The target is an NTF2-like protein from the fungus Aureobasidium, and the sequence used may be a single domain of it. The site spans a stretch around a loop, a nearby helix and the C-terminal tail, and offers a mix of hydrophobic, polar and charged side chains. The binder is a nanobody (VHH) of 118 residues, numbered sequentially along its chain rather than by an antibody scheme.

Target sequence: MTTSPSTHSFQDDQDFRRISWSWAKAYDTKDWALLRSICAPTVQWLYNSLNAQFVDKQMTIDEYVEEMSAMTGLGDPRLSTQHLLGAVVFEEVVFNGQCYIVGDWQAQASHRRILANGEVRVWDGFSYVRHYYARDVNHKWQLAGVQPHTVLISDGHPGLVLGKFD

Starting nanobody: EVQLQASGGGLVQPGGSLRLSCAASGIVSSINFMSWYRQAPGKQREVVATIYRDGFTEYQDSVEGRFTISRDMAKNTVYLQMNSLKPEDTAVYFCNAAEGPFGTKDYWGQGTQVTVSS

Predicted structure:
């Protein structure tokens, strides 16, 4: 059996894995400098397919970090998360004349929020997530989009762990 | 008995009902969820009920089963149907609309007085 040559190198694949690992770690450890360091100037935040509560949005990196780091987002230390990424397939795509690589990751996002009264709120999502990678002007790969999709199991609701409390 | 005037807020007897309305205008497509809050004298403002963009609803334990939050998407209006009202429901009720993926920016309506007295 003859395999076609890859349209992206082994080193590119390692960059993609590092970027996506950094995304998950940044979310879970609330390391917003790390998140900023891996992102393109604009990021496609495409979460409507994860839960209809969310609206797809193109954000600048400043907007993205502001939203994720807010107390109503992932910034609240009483909210613990793990964004576990599993197996992945990488595909080259062309969109609006731009070359992207998409990593289609198996994903599980676990959320636990501890309320003042000790109650624990839960939102867990079992899905796939597409990470879009794009090169900057110096040919450095950056995260340019996040799109959870193909929700297999959803326990709880994002409103139970995100947003305002009390 | 004293006549009661009810219009979004008002004075009602225990066991009575009221319906609050909150109409949203402006850039409503960015609103992620809307909530009713209340503030009783000498107490902190607290969330009573929330309705999310996907229709999911959440209630404070003390009002669950008695209050219903709903919306009219065409009018961009959220309602709070308050049934089986108790004196402890007496408060100024506020509507809140949150925008952004996680509600990082929000907007407050003016308060409306709900008084439940025997």
């Amino acid at each position: 059996m003859t395999t076609s040559p890859s349209t992206h190198s082994f080193q590119d694949d390692q960059d993609f894995r590092r970027i996506s690992w950094s995304w998950a770690k940044a979310y879970d450890t609330k390391d917003w400098a790390l998140l900023r360091s891996i992102c393109a100037p604009t990021v496609q935040w495409l979460y409507n397919s994860l839960n209809a509560q969310f609206v797809d949005k193109q954000m600048t990196i400043d907007e993205y970090v502001e939203e994720m780091s807010a107390m109503t987002g992932l910034g609240d230390p009483r909210l613990s998360t793990q964004h576990l990424l599993g197996a992945v397939v990488f595909e080259e795509v062309v969109f609006n004349g731009q070359c992207y690589i998409v990593g289609d990751w198996q994903a599980q996002a676990s959320h636990r929020r501890i309320l003042a009264n000790g109650e624990v709120r839960v939102w867990d999502g079992f899905s796939y997530v597409r990470h879009y990678y794009a090169r900057d002007v110096n040919h450095k790969w950056q995260l340019a989009g996040v799109q959870p999709h193909t929700v297999l199991i959803s326990d709880g609701h994002p409103g139970l762990v995100l947003g305002k409390f009390d | 008995e004293v006549q009661l005037q009810a219009s979004g807020g008002g004075l009602v007897q225990p066991g009575g009902s009221l319906r609050l309305s909150c109409a949203a205008s402006g850039i409503v497509s960015s609103i992620n969820f809307m909530s009713w809050y209340r503030q009783a004298p000498g107490k902190q403002r607290e969330v009573v009920a929330t309705i999310y963009r996907d229709g999911f609803t959440e209630y404070q334990d003390s009002v669950e089963g008695r209050f219903t939050i709903s919306r009219d998407m065409a009018k961009n209006t959220v309602y709070l149907q308050m049934n089986s009202l108790k004196p402890e429901d007496t408060a100024v009720y506020f509507c809140n609309a949150a925008e952004g993926p996680f509600g990082t920016k929000d907007y407050w309506g003016q308060g409306t007085q709900v008084t439940v007295s025997s």

All structures and changes in binding described here are predictions, not measurements. Each round makes substitutions in the working design, the best nanobody so far, and is judged against it.

Round 1. What does T104→S do to the nanobody's binding?

Result: It enhances predicted binding. In CDR3, threonine hydrogen-bonds to target E67 and rests against E67 and A70. Serine drops the methyl group and that packing but keeps the hydrogen bond. Elsewhere, binder N32 and D54 gain backbone hydrogen bonds to target Q53, while binder F102 loses one to target T72. The smaller side chain may let the nanobody settle differently. S104 enters the working design.

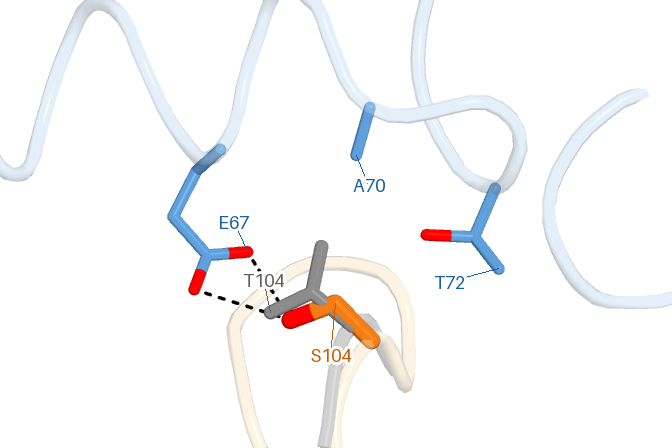
T104→S near target E67, A70 and T72, with the old side chain in gray, the new one in orange and target residues in blue. The close-ups each come from a single predicted structure, whose polar contacts are dashed; the text follows the consensus of the predictions, so the two can differ.

Round 2. Does P101→A compromise recognition of the target?

Result: No, predicted recognition is about the same. Both side chains lie against target W45 and E67. Alanine, which has the backbone NH that proline lacks, adds a backbone hydrogen bond to E67. Binder F102 regains its bond to target T72, but binder S104 loses its bond to E67, so the changes may cancel. P101 stays.

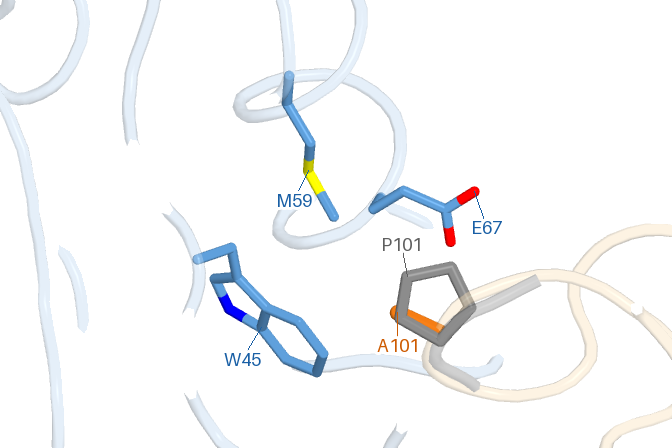
P101→A with target W45, M59 and E67.

Round 3. Does R53→E make the association less stable?

Result: Yes, much less stable in the prediction. The CDR2 arginine lies along target Q53 and V55 and makes a backbone hydrogen bond to Q53. Glutamate, shorter and oppositely charged, keeps only the packing against Q53, and binder N32 loses its bonds to that residue too. Arginine appears to support a network around target Q53, and it is kept.

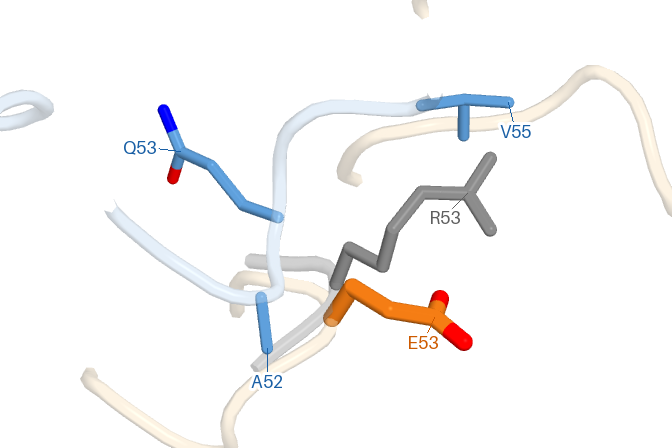
R53→E beside target A52, Q53 and V55.

Round 4. Does R53→G/G103→S strengthen or weaken the complex?

Result: It greatly weakens the modelled complex. Glycine at 53 hardly reaches target Q53, and binder N32 and D54 lose their hydrogen bonds to it. Serine at 103 in CDR3 only brushes target T72, as glycine did. The damage resembles round 3 and suggests the missing arginine, though S103 may contribute. Neither is adopted.

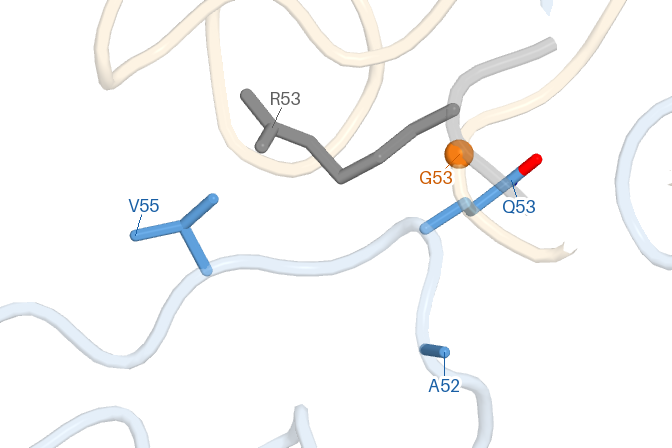
R53→G with target A52, Q53 and V55.

Round 5. Is F102→R/G103→Q expected to increase affinity?

Result: No, a large decrease is expected, and the variant has no reliable modelled position on the target. Binder F102 sits in a largely hydrophobic pocket involving target W45, F54, M68, G73 and L162. Burying a charge there would probably be costly, and glutamine at 103 could strain the loop, but the two effects cannot be separated. Both are dropped.

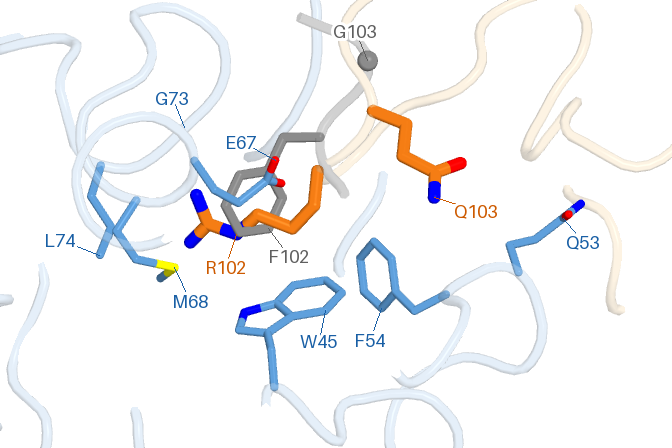
F102→R/G103→Q with target residues including W45, F54, E67 and M68.

Round 6. Is the R53→K/S104→F variant an improvement on the working design?

Result: No, it is predicted to be a large step backward. Lysine keeps the charge and the packing against target Q53 and V55, yet binder positions 32, 53 and 54 lose hydrogen bonds to Q53. Phenylalanine trades serine's bond to target E67 for packing against E67 and A70. Either change could be responsible, although positive charge alone does not seem to preserve the Q53 network. The working design stands.

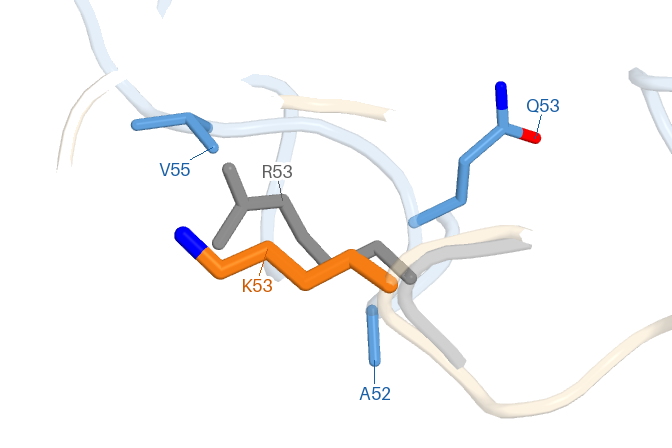
R53→K alongside target A52, Q53 and V55.

Round 7. What does F56→L/D106→Q do to binding?

Result: It severely impairs predicted binding, and no trustworthy arrangement of the complex emerges. In the working design, F56 of CDR2 covers target H157 and L160, while D106 of CDR3 just reaches target K164. The pair removes an aromatic face and a negative charge near a lysine. Which matters more is unresolved, and neither substitution is kept.

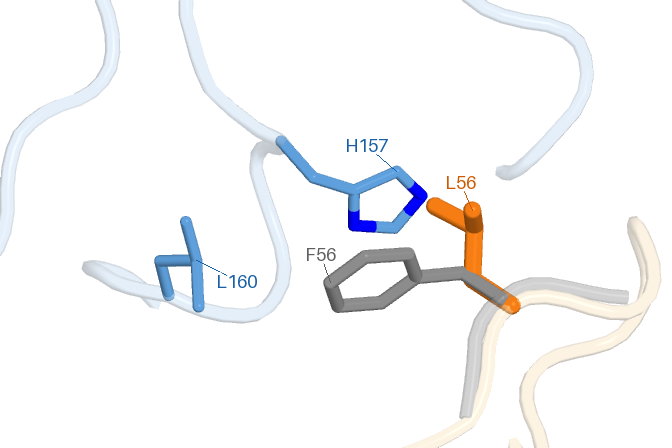
F56→L, laid onto the earlier design's pose, with target H157 and L160.

Round 8. Does S104→Y/D106→G compromise recognition?

Result: Yes, predicted recognition suffers. Tyrosine spreads over target E66, E67 and A70 but loses serine's hydrogen bond to E67. Glycine at 106 has no lasting contact with the target, giving up the slight one with K164. Extra packing apparently fails to repay the lost polar groups, so S104 and D106 remain.

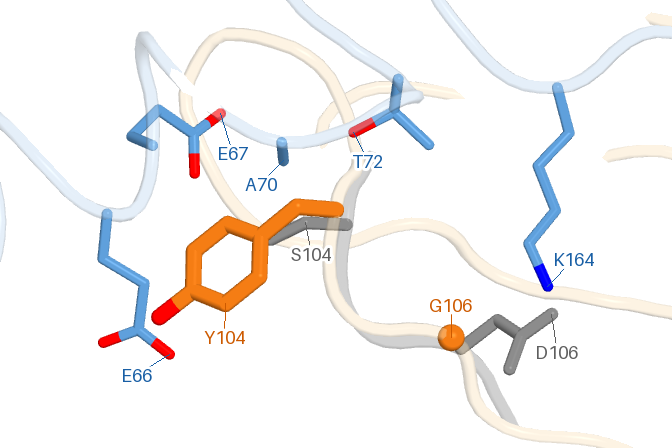
S104→Y/D106→G with target E66, E67, A70, T72 and K164.

Round 9. Does F56→N make the association less stable?

Result: Yes, it is computed to be less stable. Asparagine still meets target H157 but no longer reaches L160. As the only substitution here, it suggests that this patch prefers phenylalanine's broad nonpolar ring to a short amide. F56 is retained.

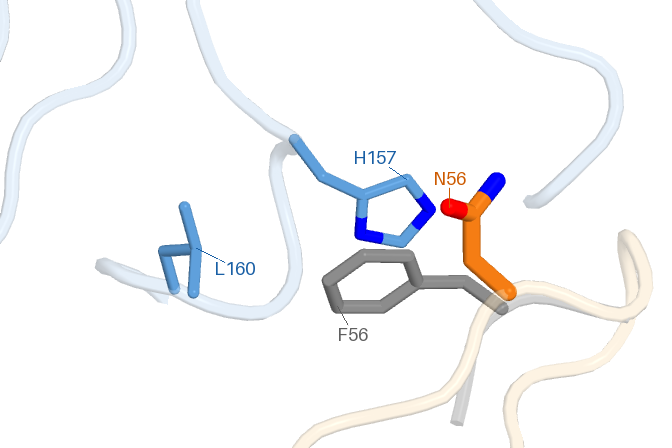
F56→N against target H157 and L160.

Round 10. Does Y52→L/F102→L strengthen or weaken the complex?

Result: It strengthens the predicted complex. In CDR2, leucine at 52 keeps contact with target Q53 but gives up tyrosine's packing against H157 and G159 and its hydrogen bond to the G159 backbone. Leucine at 102 still occupies the pocket of target W45, F54, M68 and G73, losing L162 but adding backbone hydrogen bonds to E67 and T72. Binder F33 and F56 newly reach target T72 and G159, respectively. Smaller hydrophobic residues may seat the loops better, though neither can be credited alone. Both join the working design.

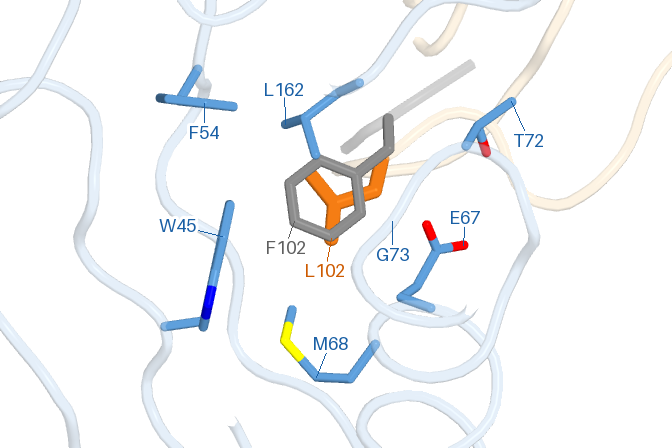
F102→L among target W45, F54, E67, M68, T72, G73 and L162.

Round 11. Is P101→D expected to increase affinity?

Result: No, a steep decrease is expected. Proline now packs against target W45, K57, M59 and E67. Aspartate forms a salt bridge with K57 and hydrogen bonds involving V55 and E67, but it places a charge against W45 and F54, and binder L102 loses contact with W45. Since alanine was tolerated, the likely cost is a carboxylate shedding water at the edge of a hydrophobic pocket. It is not adopted.

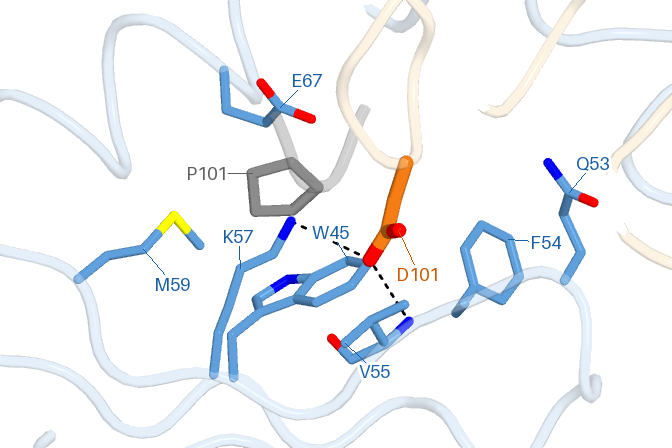
P101→D with target residues including W45, F54, V55, K57 and E67.

Round 12. Is the E58→L/P101→A variant an improvement on the working design?

Result: Yes, an improvement is predicted. Leucine at 58 in CDR2 gives up a salt bridge to target R121 and only grazes R121, G159 and L160. Alanine at 101 loses target K57 and M59, keeps W45 and E67, and adds a backbone hydrogen bond to E67, as does binder S104. Alanine alone made no clear difference in round 2, but in a different design, so the gain cannot be assigned to either substitution. Both are carried forward.

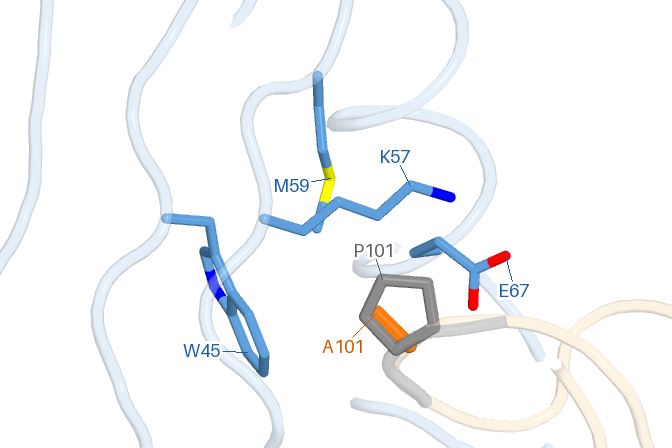
P101→A beside target W45, K57, M59 and E67.

Round 13. What does L52→F/G100→R do to binding?

Result: It impairs predicted binding. Phenylalanine adds target G159 to the Q53 contact. Arginine at 100 in CDR3 forms a salt bridge with target E66 and lies against E67, which glycine scarcely met. However, binder G103 loses its backbone hydrogen bond to E67, and binder F33 leaves target T72. The added bulk may displace CDR3, and both substitutions are discarded.

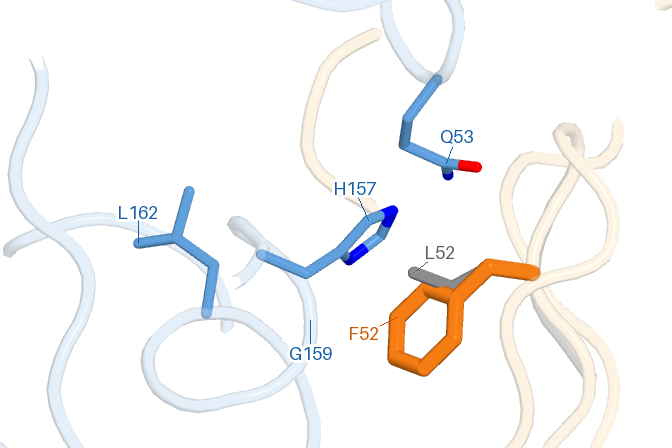
L52→F with target Q53, H157, G159 and L162.

Round 14. Does N32→Q/S104→R compromise recognition?

Result: Yes, severely, according to the prediction. The longer glutamine in CDR1 keeps the backbone hydrogen bond to target Q53 but loses the side-chain one. Arginine replaces serine's hydrogen bonds to target E67 with salt bridges to E66 and E67, while binder F33 loses target T72 and K164. Complementary charge evidently does not rescue this pair, perhaps because the longer side chains spoil a close fit. N32 and S104 stay.

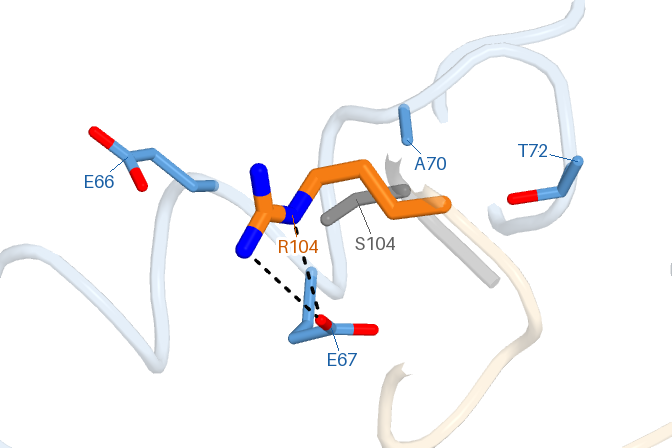
S104→R facing target E66, E67, A70 and T72.

Round 15. Does S104→N/D106→E make the association less stable?

Result: Yes, predicted stability falls. Glutamate preserves the salt bridge that D106 now makes with target K164. Asparagine touches target E67 but makes neither of serine's hydrogen bonds, and binder F33 again loses target T72 and K164. The contacts point toward position 104 without isolating it. The working design is unchanged.

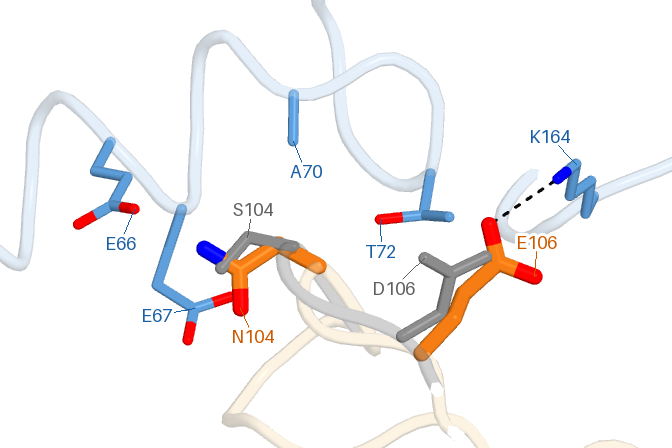
S104→N/D106→E with target E66, E67, A70, T72 and K164.

Round 16. Does F33→L/S104→N strengthen or weaken the complex?

Result: It weakens the modelled complex. The CDR1 phenylalanine lies against target T72, G163 and K164, whereas leucine holds no consistent contact. Asparagine at 104 only skims the target, and binder G103 loses its backbone bond to target E67. A second setback with N104 suggests that being polar is not enough there, though losing the ring at 33 may also cost. Neither is kept.

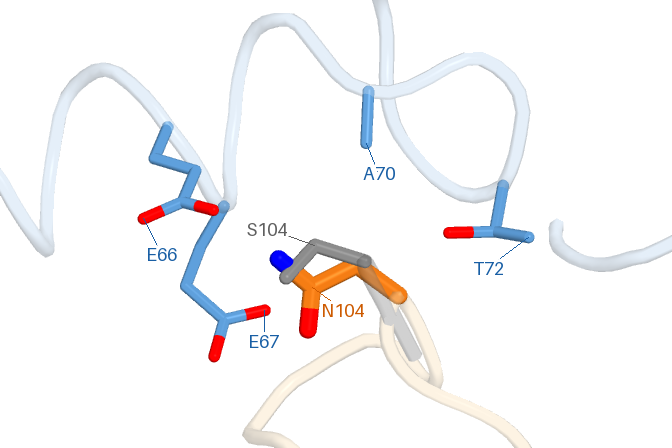
S104→N near target E66, E67, A70 and T72.

Round 17. Is L52→F/L102→F expected to increase affinity?

Result: No, a decrease is expected. The ring at 52 adds contacts with target H157 and G159. The ring at 102 reaches target L162 but loses the backbone hydrogen bond to E67. Meanwhile, binder F33 loses target T72 and K164, and framework V47 loses target F165. This agrees with round 10 and suggests that two rings gain local contact at the expense of the wider fit. Both leucines remain.

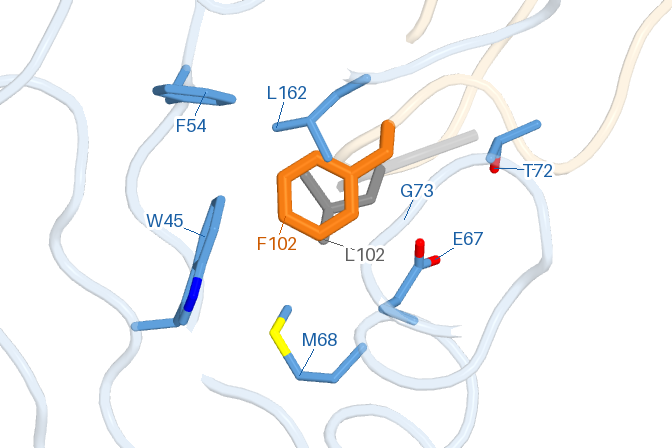
L102→F among target W45, F54, E67, M68, T72, G73 and L162.

Round 18. Is the G103→F variant an improvement on the working design?

Result: No, it is predicted to be far worse, with no dependable placement on the target. Binder G103 makes backbone hydrogen bonds to target E67 and T72. A large side chain probably lacks room or prevents the loop from taking this shape, although no reliable structure confirms that. Glycine stays.

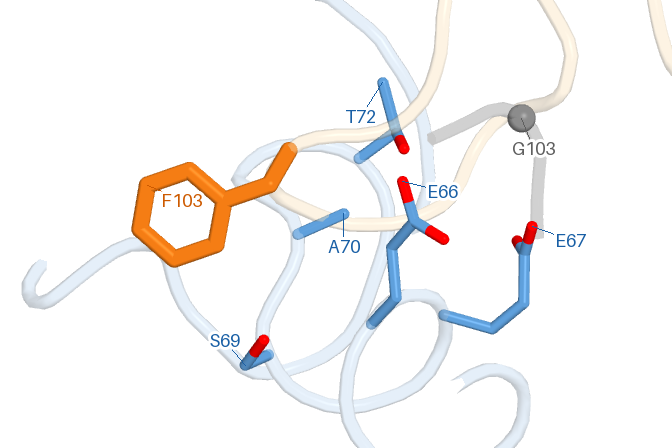
G103→F, laid onto the earlier design's pose, with target E66, E67, S69, A70 and T72.

The best design overall is the one from round 12, carrying Y52→L/E58→L/P101→A/F102→L/T104→S. It is predicted to bind far better than the starting nanobody, and its interface is modelled with confidence.

Final nanobody: EVQLQASGGGLVQPGGSLRLSCAASGIVSSINFMSWYRQAPGKQREVVATILRDGFTLYQDSVEGRFTISRDMAKNTVYLQMNSLKPEDTAVYFCNAAEGALGSKDYWGQGTQVTVSS

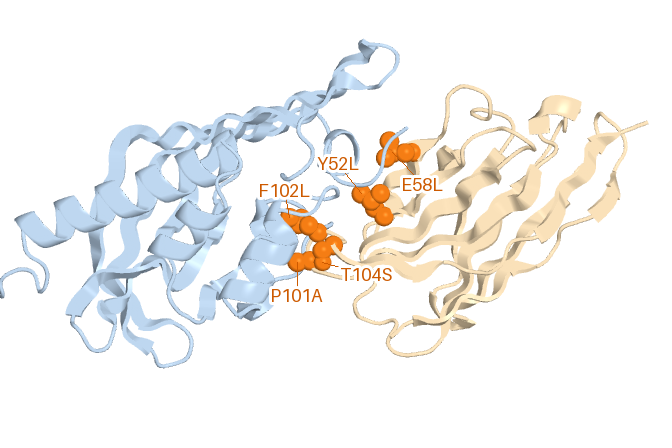
The whole final complex, with the target in pale blue, the binder in pale orange and the side chains that differ from the start as orange spheres.

Against this target, the predictions favor a compact CDR3 tip that hydrogen-bonds through its backbone to target E67 and T72. That means a small nonpolar residue at binder 101, a hydrophobic one at 102 for the pocket of target W45, F54 and M68, glycine at 103 and serine at 104. Leucine at 102 is favored together with leucine at 52. Around target Q53 they favor binder R53, supported by N32 and D54. Along the target's tail they favor binder F56 against H157 and L160, while the best design also keeps F33 and D106 next to target K164 and does without a salt bridge from position 58.

The predictions argue against charge in or beside the hydrophobic pocket, replacing R53, and bulk at 103. Every variant with a residue larger than serine at 104 also fared worse, though most carried a second substitution. New salt bridges and extra packing repeatedly accompanied weaker predicted binding when the existing fit around them was disturbed.